The target is glycine cleavage system protein H from Bacteroidota.

Target sequence: MKNKESGAKDLYYTKDHEWIDFQGSVAYVGISHFKLTGFKEIQQVIFNDLTGFKQKGESIAAIKYNDYQVEVTMPVDGKMVKVNTDLLYGNQNLLLNHAETIGWVALIAPSQPFERNDLLLPKQYQMNGKSKYAK

Starting minibinder: MSLSKEDLEELGELLQDFFSANPIGRKLVKEYKEAVKRGDEKKVEDILIDEILPVFKEAGFKNEDILDILKEVEKERNQ

Computed backbone of the complex, before any changes:
Amino acid sequence: MKNKESGAKDLYYTKDHEWIDFQGSVAYVGISHFKLTGFKEIQQVIFNDLTGFKQKGESIAAIKYNDYQVEVTMPVDGKMVKVNTDLLYGNQNLLLNHAETIGWVALIAPSQPFERNDLLLPKQYQMNGKSKYAK
Amino acid sequence: MSLSKEDLEELGELLQDFFSANPIGRKLVKEYKEAVKRGDEKKVEDILIDEILPVFKEAGFKNEDILDILKEVEKERNQ
């Protein structure tokens, strides 16, 4: 039987199309496919800080395409541990093709690694629009 | 189109929330909401089916309420 849901992932989303996968005291952070709607390529990914503390909602990366830019924001309070250097050295199109797998953006150490406040389970994220808007 | 103006406005708010952090998405939603406001049903259908529906289909990600609404609009346009 497939056991992926019980084995490896502890996956949540923000309403702004970031994902976070908790792996004990650290977590991988990335973006969903919808974050880059309309982007045909990625010309640059810029990290303001490669390490250090970030508050929830602070920008951790800017993704550029022509005159457009989106900000990847920190899903929870925590410390930036490292960034995905593939995004710096010519492989940034991983964010278009493999965003929810090998196209992660940052590894972080959440300040409260067991709290899930304001995060969406995958099913909640998939139903996002209507029921979340009604609140 | 079978959707009321009220339904189209509610959909516009859902799409605005969904795309709020993406500047291309924001421009598209603004154009959609303006078309709804002026009653341009053809433009509304074209945006929903030609611009928005493919995003949800290509992702494999499901928001079942939005996707079902968009598929019904596509069916009506093709009739």

Every structure and binding effect described here is a computational prediction, with no experimental measurement behind it.

## Step 1: V55L

V55L raises this binder's predicted affinity and becomes the parent, the design that further replacements build on. In helix 3, Val55 touches target Phe34 and Thr37, while the longer leucine keeps only Thr37. The binder shifts: its Phe18 leaves target His17, but its Phe19 and Asn22 engage target Phe34, so the gain may come from repositioning.

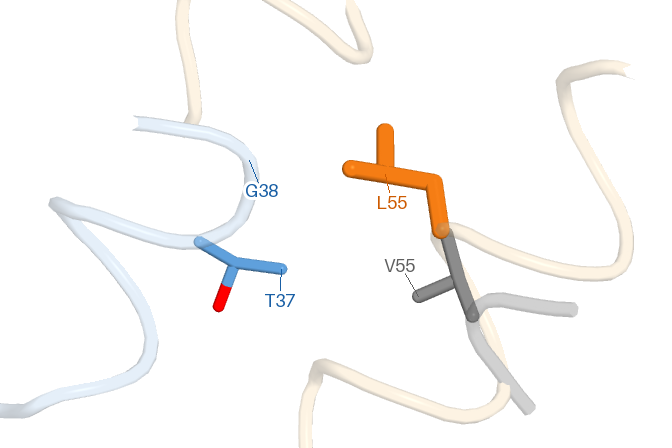
V55L near target Thr37 and Gly38, with the old side chain gray, the new one orange and target residues blue. Each close-up shows one of several predicted models, with close polar atoms joined by dashes; only those that persist from model to model count as bonds in the text.

## Step 2: L8A+E51R+L55V

The L8A+E51R+L55V variant is predicted to bind worse and is dropped. Binder positions 8 and 51 make no lasting target contact before or after. Val55 regains target Phe34 as binder Phe19 and Asn22 lose it, suggesting that the earlier shift is undone, though the three effects cannot be separated.

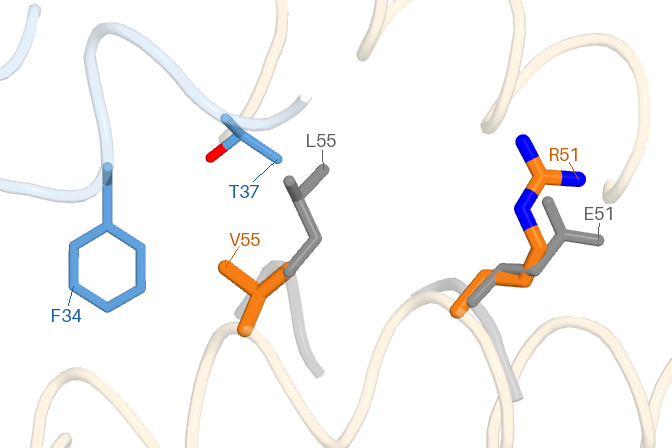
L55V and E51R, shown with target Phe34 and Thr37.

## Step 3: E58H

With E58H, modelled target engagement is reduced, so the parent stays. Glu58 in helix 3 lies against target Thr37 and hydrogen-bonds to the backbone of Gly38. Histidine trades both for contact with target His33 as the binder moves, apparently a poor exchange.

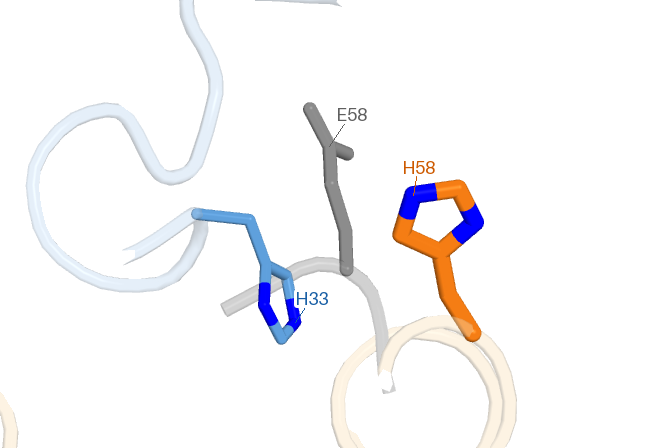
E58H beside target His33.

## Step 4: L14E

In terms of predicted binding, L14E is neither a gain nor a loss, and it is not kept. Neither side chain at this helix 1 position holds a target contact, which may explain why a charge is tolerated.

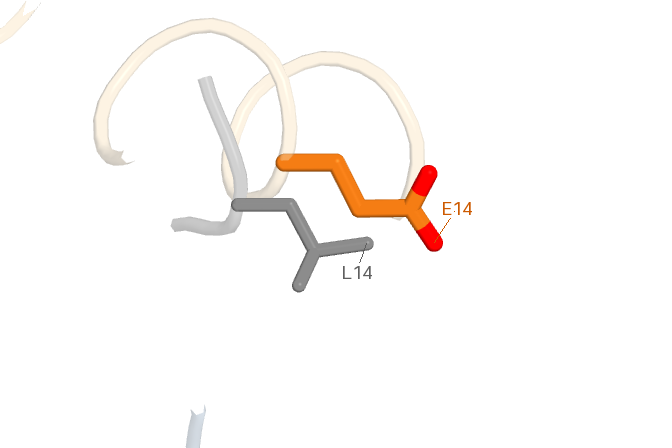
L14E, with no target residue near enough to draw.

## Step 5: L14E+N22S+G60E

Together, L14E+N22S+G60E raise predicted affinity, and all three pass into the parent. The binder's loop residue Asn22 hydrogen-bonds to the target backbone at Phe34, Lys35 and Thr37. Serine keeps only the Thr37 bond and nestles against that residue, while binder Ala21 gains target Phe34. Glu14 only grazes target Ser131 and Tyr133, and Glu60 has no steady partner. A smaller side chain may seat the loop better, but no single replacement can take the credit.

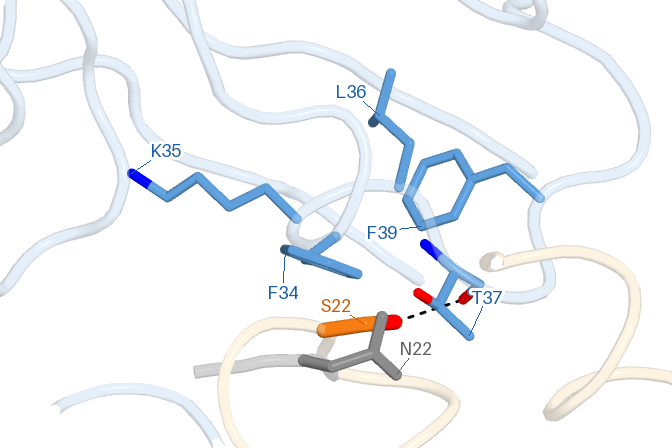
N22S among target Phe34, Lys35, Leu36, Thr37 and Phe39.

## Step 6: K27L

For the K27L variant, the modelled interface binds far worse, and lysine stays. Lys27 in helix 2 rests on target Tyr68, which leucine hardly reaches, and the binder shifts. Lysine's long, flexible chain probably suits the aromatic ring better than a shorter, branched one.

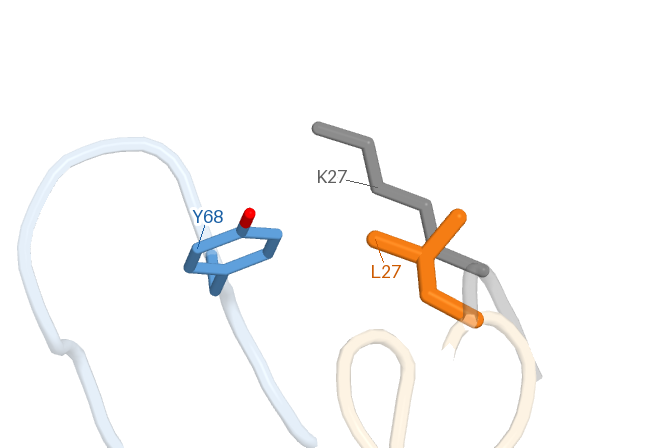
K27L beside target Tyr68.

## Step 7: D17Y+A21N+I24W

The effect of D17Y+A21N+I24W is a sharp reduction in predicted engagement, and the set is discarded. In the parent, Asp17 skims target Gly129, Ala21 fits against target His17, Phe34 and Lys35, and Ile24 meets target Gly38, Phe39, Tyr65 and Tyr68. The variant cannot be placed reliably, so crowding at binder position 21 or 24 is only a plausible guess.

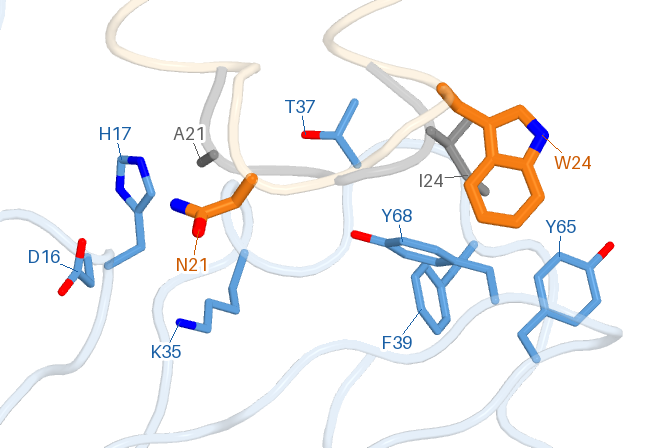
I24W and A21N with target residues including His17, Lys35, Phe39, Tyr65 and Tyr68.

## Step 8: E64D

For computed binding, E64D is about level with the parent, which is retained. The replacement shortens an acidic side chain in helix 4 while keeping its charge, and neither version steadily contacts the target.

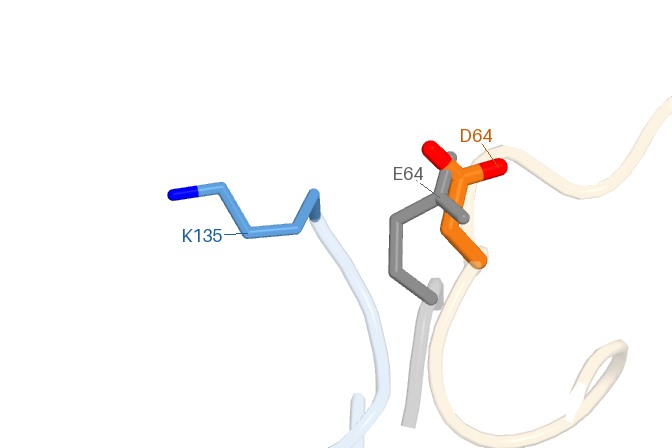
E64D near target Lys135.

## Step 9: L55V

On its own, L55V lowers predicted affinity, so leucine remains. Leu55 brushes target Thr37 and Gly38, whereas valine settles on target Phe34. Helix 1 picks up contacts as the binder moves, but binder Ala21 and Phe61 lose Phe34. As before, valine seems to reach this ring at the expense of other binder residues.

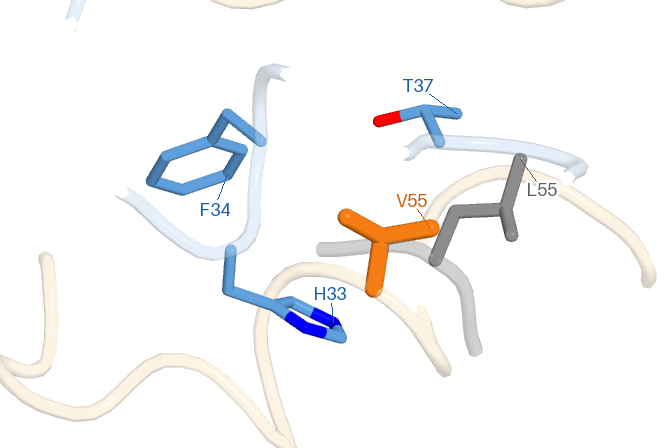
L55V with target His33, Phe34 and Thr37.

## Step 10: A21M

The A21M variant is expected to bind worse and is set aside. Methionine keeps alanine's contacts with target His17 and Phe34 but loses Lys35. The binder loop may lie too close to the target to house a long side chain.

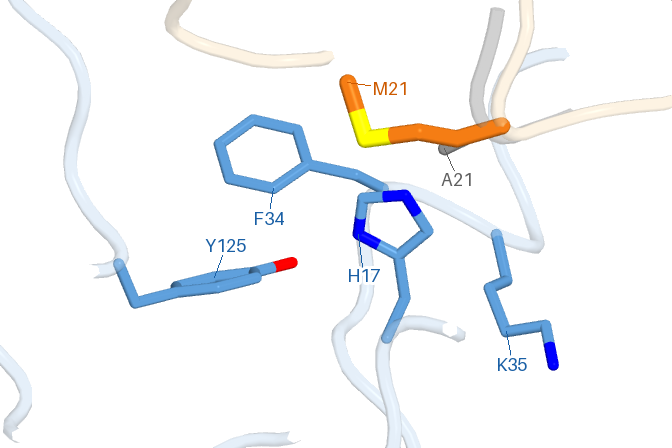
A21M among target His17, Phe34, Lys35 and Tyr125.

## Step 11: E14F+D17S+A21F

With E14F+D17S+A21F, computed engagement falls far below that of the parent, which stands. Binder Glu14 and Asp17 touch the target only lightly, while Ala21 sits against three target residues. No dependable binding arrangement emerges for the variant. Bulk at position 21 is a suspect, although the other replacements may contribute.

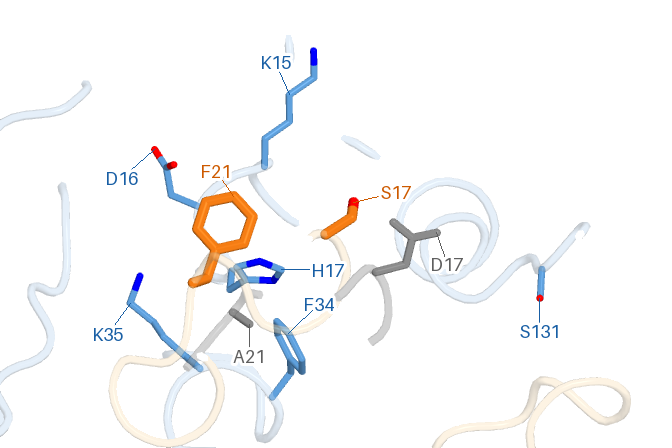
A21F and D17S with target residues including His17, Phe34, Lys35 and Ser131.

## Step 12: E14Y

In predicted binding, E14Y is a setback, and glutamate stays. Where Glu14 only grazes the target, tyrosine lies against target Asn128 and Tyr133. The binder shifts, and its Asp7 forms a salt bridge with target Lys132. These added contacts do not explain the loss.

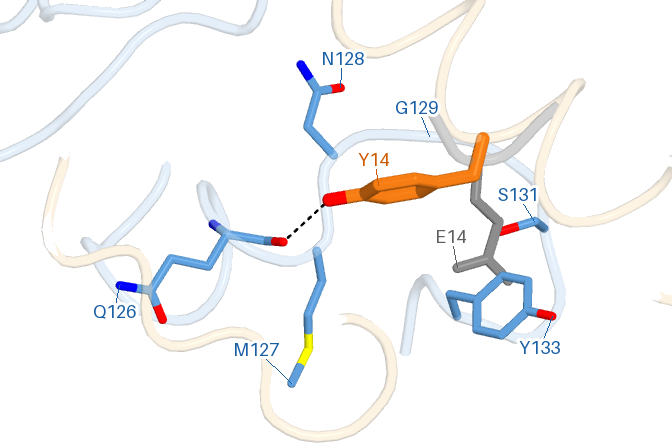
E14Y with target residues including Asn128, Gly129, Ser131 and Tyr133.

## Step 13: A21L

A21L greatly lowers predicted affinity and is rejected. Alanine's fit against target His17, Phe34 and Lys35 gives way to a complex too uncertain to interpret. Along with A21M, this single replacement suggests that the site has room for a methyl group but little more, with branched leucine harder to accommodate than flexible methionine.

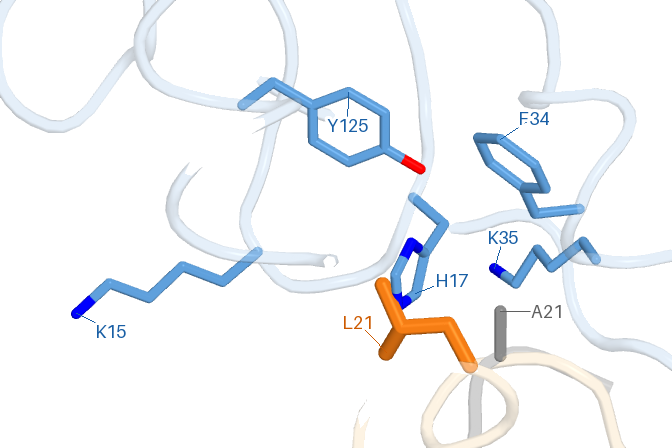
A21L overlaid on the parent's pose, near target Lys15, His17, Phe34, Lys35 and Tyr125.

## Step 14: F56W

For the F56W variant, the interface is predicted to bind better, making this the new parent. Neither ring at this helix 3 position keeps in touch with the target, so contacts offer no explanation. Tryptophan might fill space within the binder and steady its binding face.

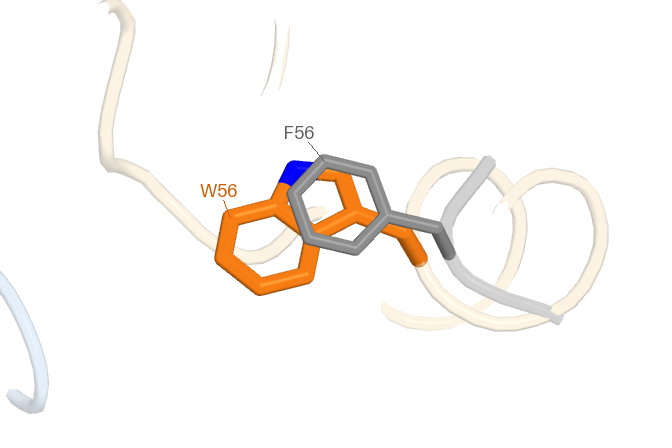
F56W, with no target residue within drawing range.

## Step 15: P23M

P23M reduces modelled engagement relative to the parent, which keeps proline. At the start of helix 2, Pro23 meets target Phe39, Tyr68 and Val70. Methionine touches target Tyr68 and Gln69, and binder Lys27 loses Tyr68. Proline's compact, rigid ring probably fits this hydrophobic patch better.

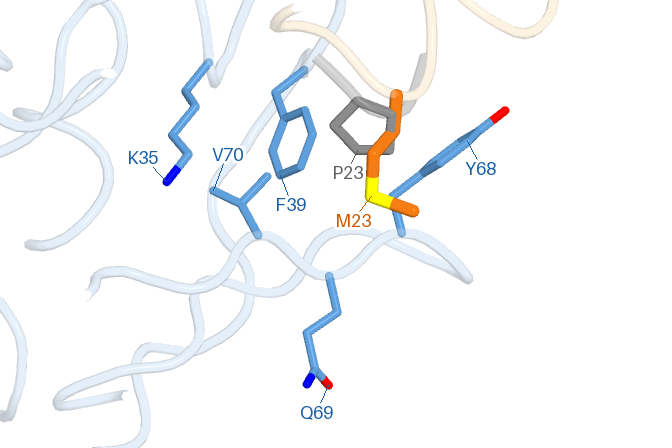
P23M among target Lys35, Phe39, Tyr68, Gln69 and Val70.

## Step 16: E10R+F61E+K62Y

In terms of computed binding, E10R+F61E+K62Y is a large loss and goes no further. Arg10 lacks the contact Glu10 makes with target Tyr133, and Glu61 lacks that of Phe61 with target Phe34. Binder position 62 has no steady partner either way. Losing the aromatic pairing is a plausible cause, but it is not tested alone.

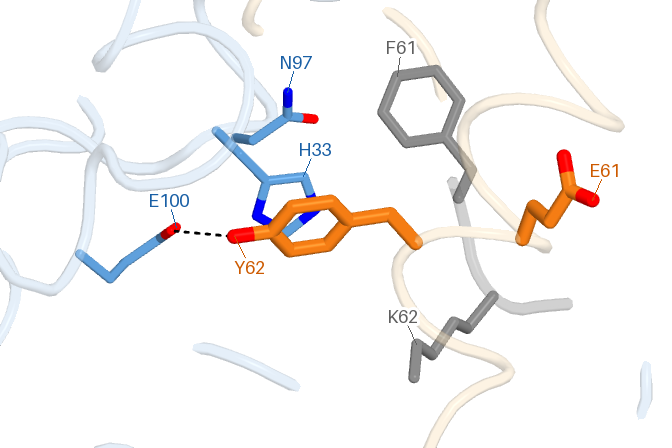
F61E and K62Y with target His33, Asn97 and Glu100.

## Step 17: A59Y

A59Y lowers predicted affinity and is not adopted. Ala59 in helix 3 touches target Phe34 and makes a backbone hydrogen bond to target His33. Tyrosine keeps that bond, contacts target His33, Leu36 and Thr37, and hydrogen-bonds to the backbone of Leu36 and Gly38. However, it gives up Phe34, which may matter more than these additions.

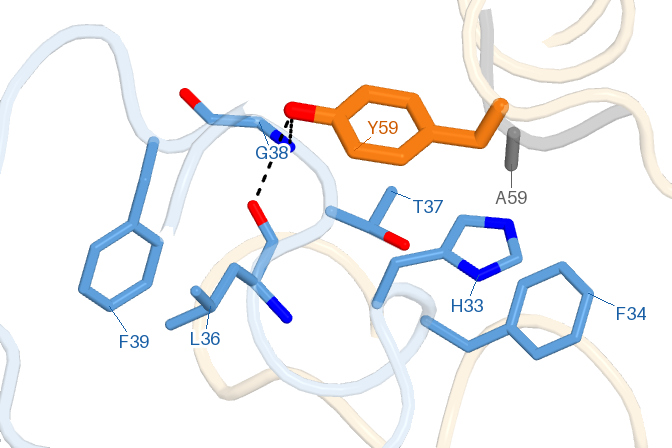
A59Y with target His33, Phe34, Leu36, Thr37, Gly38 and Phe39.

## The resulting design

The best design is the parent from step 14, carrying L14E+N22S+V55L+F56W+G60E. It is predicted to bind far better than the starting minibinder, and its interface is modelled with confidence.

Final sequence: MSLSKEDLEELGEELQDFFSASPIGRKLVKEYKEAVKRGDEKKVEDILIDEILPLWKEAEFKNEDILDILKEVEKERNQ

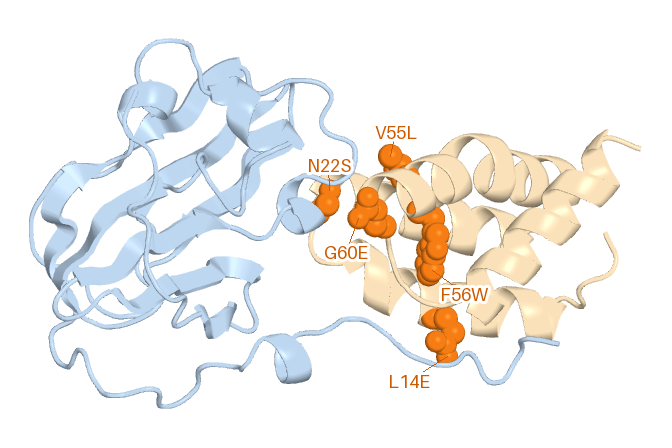
The final complex, with the target pale blue, the binder pale orange and side chains that differ from the start as orange spheres.

## What this target wants

The predictions favor a compact binder loop against the target stretch from Phe34 to Thr37, with small Ala21 also meeting target His17 and Ser22 hydrogen-bonding to the backbone of Thr37. Next to it, the binder's nonpolar Pro23 and Ile24 cover the patch formed by target Phe39, Tyr65, Tyr68 and Val70, and its long Lys27 reaches Tyr68.

Target Phe34 appears best served by small Ala59 and aromatic Phe61 on the binder. Leucine is favored over valine at binder position 55, beside target Thr37 and Gly38, and tryptophan over phenylalanine at 56, apparently through an indirect effect.

The predictions argue against enlarging binder Ala21 or Ala59, and against the replacements tried at its Pro23, Lys27 and Glu58. Extra contacts alone are a poor guide: tyrosine at binder position 14 or 59 touches more of the target yet lowers predicted affinity.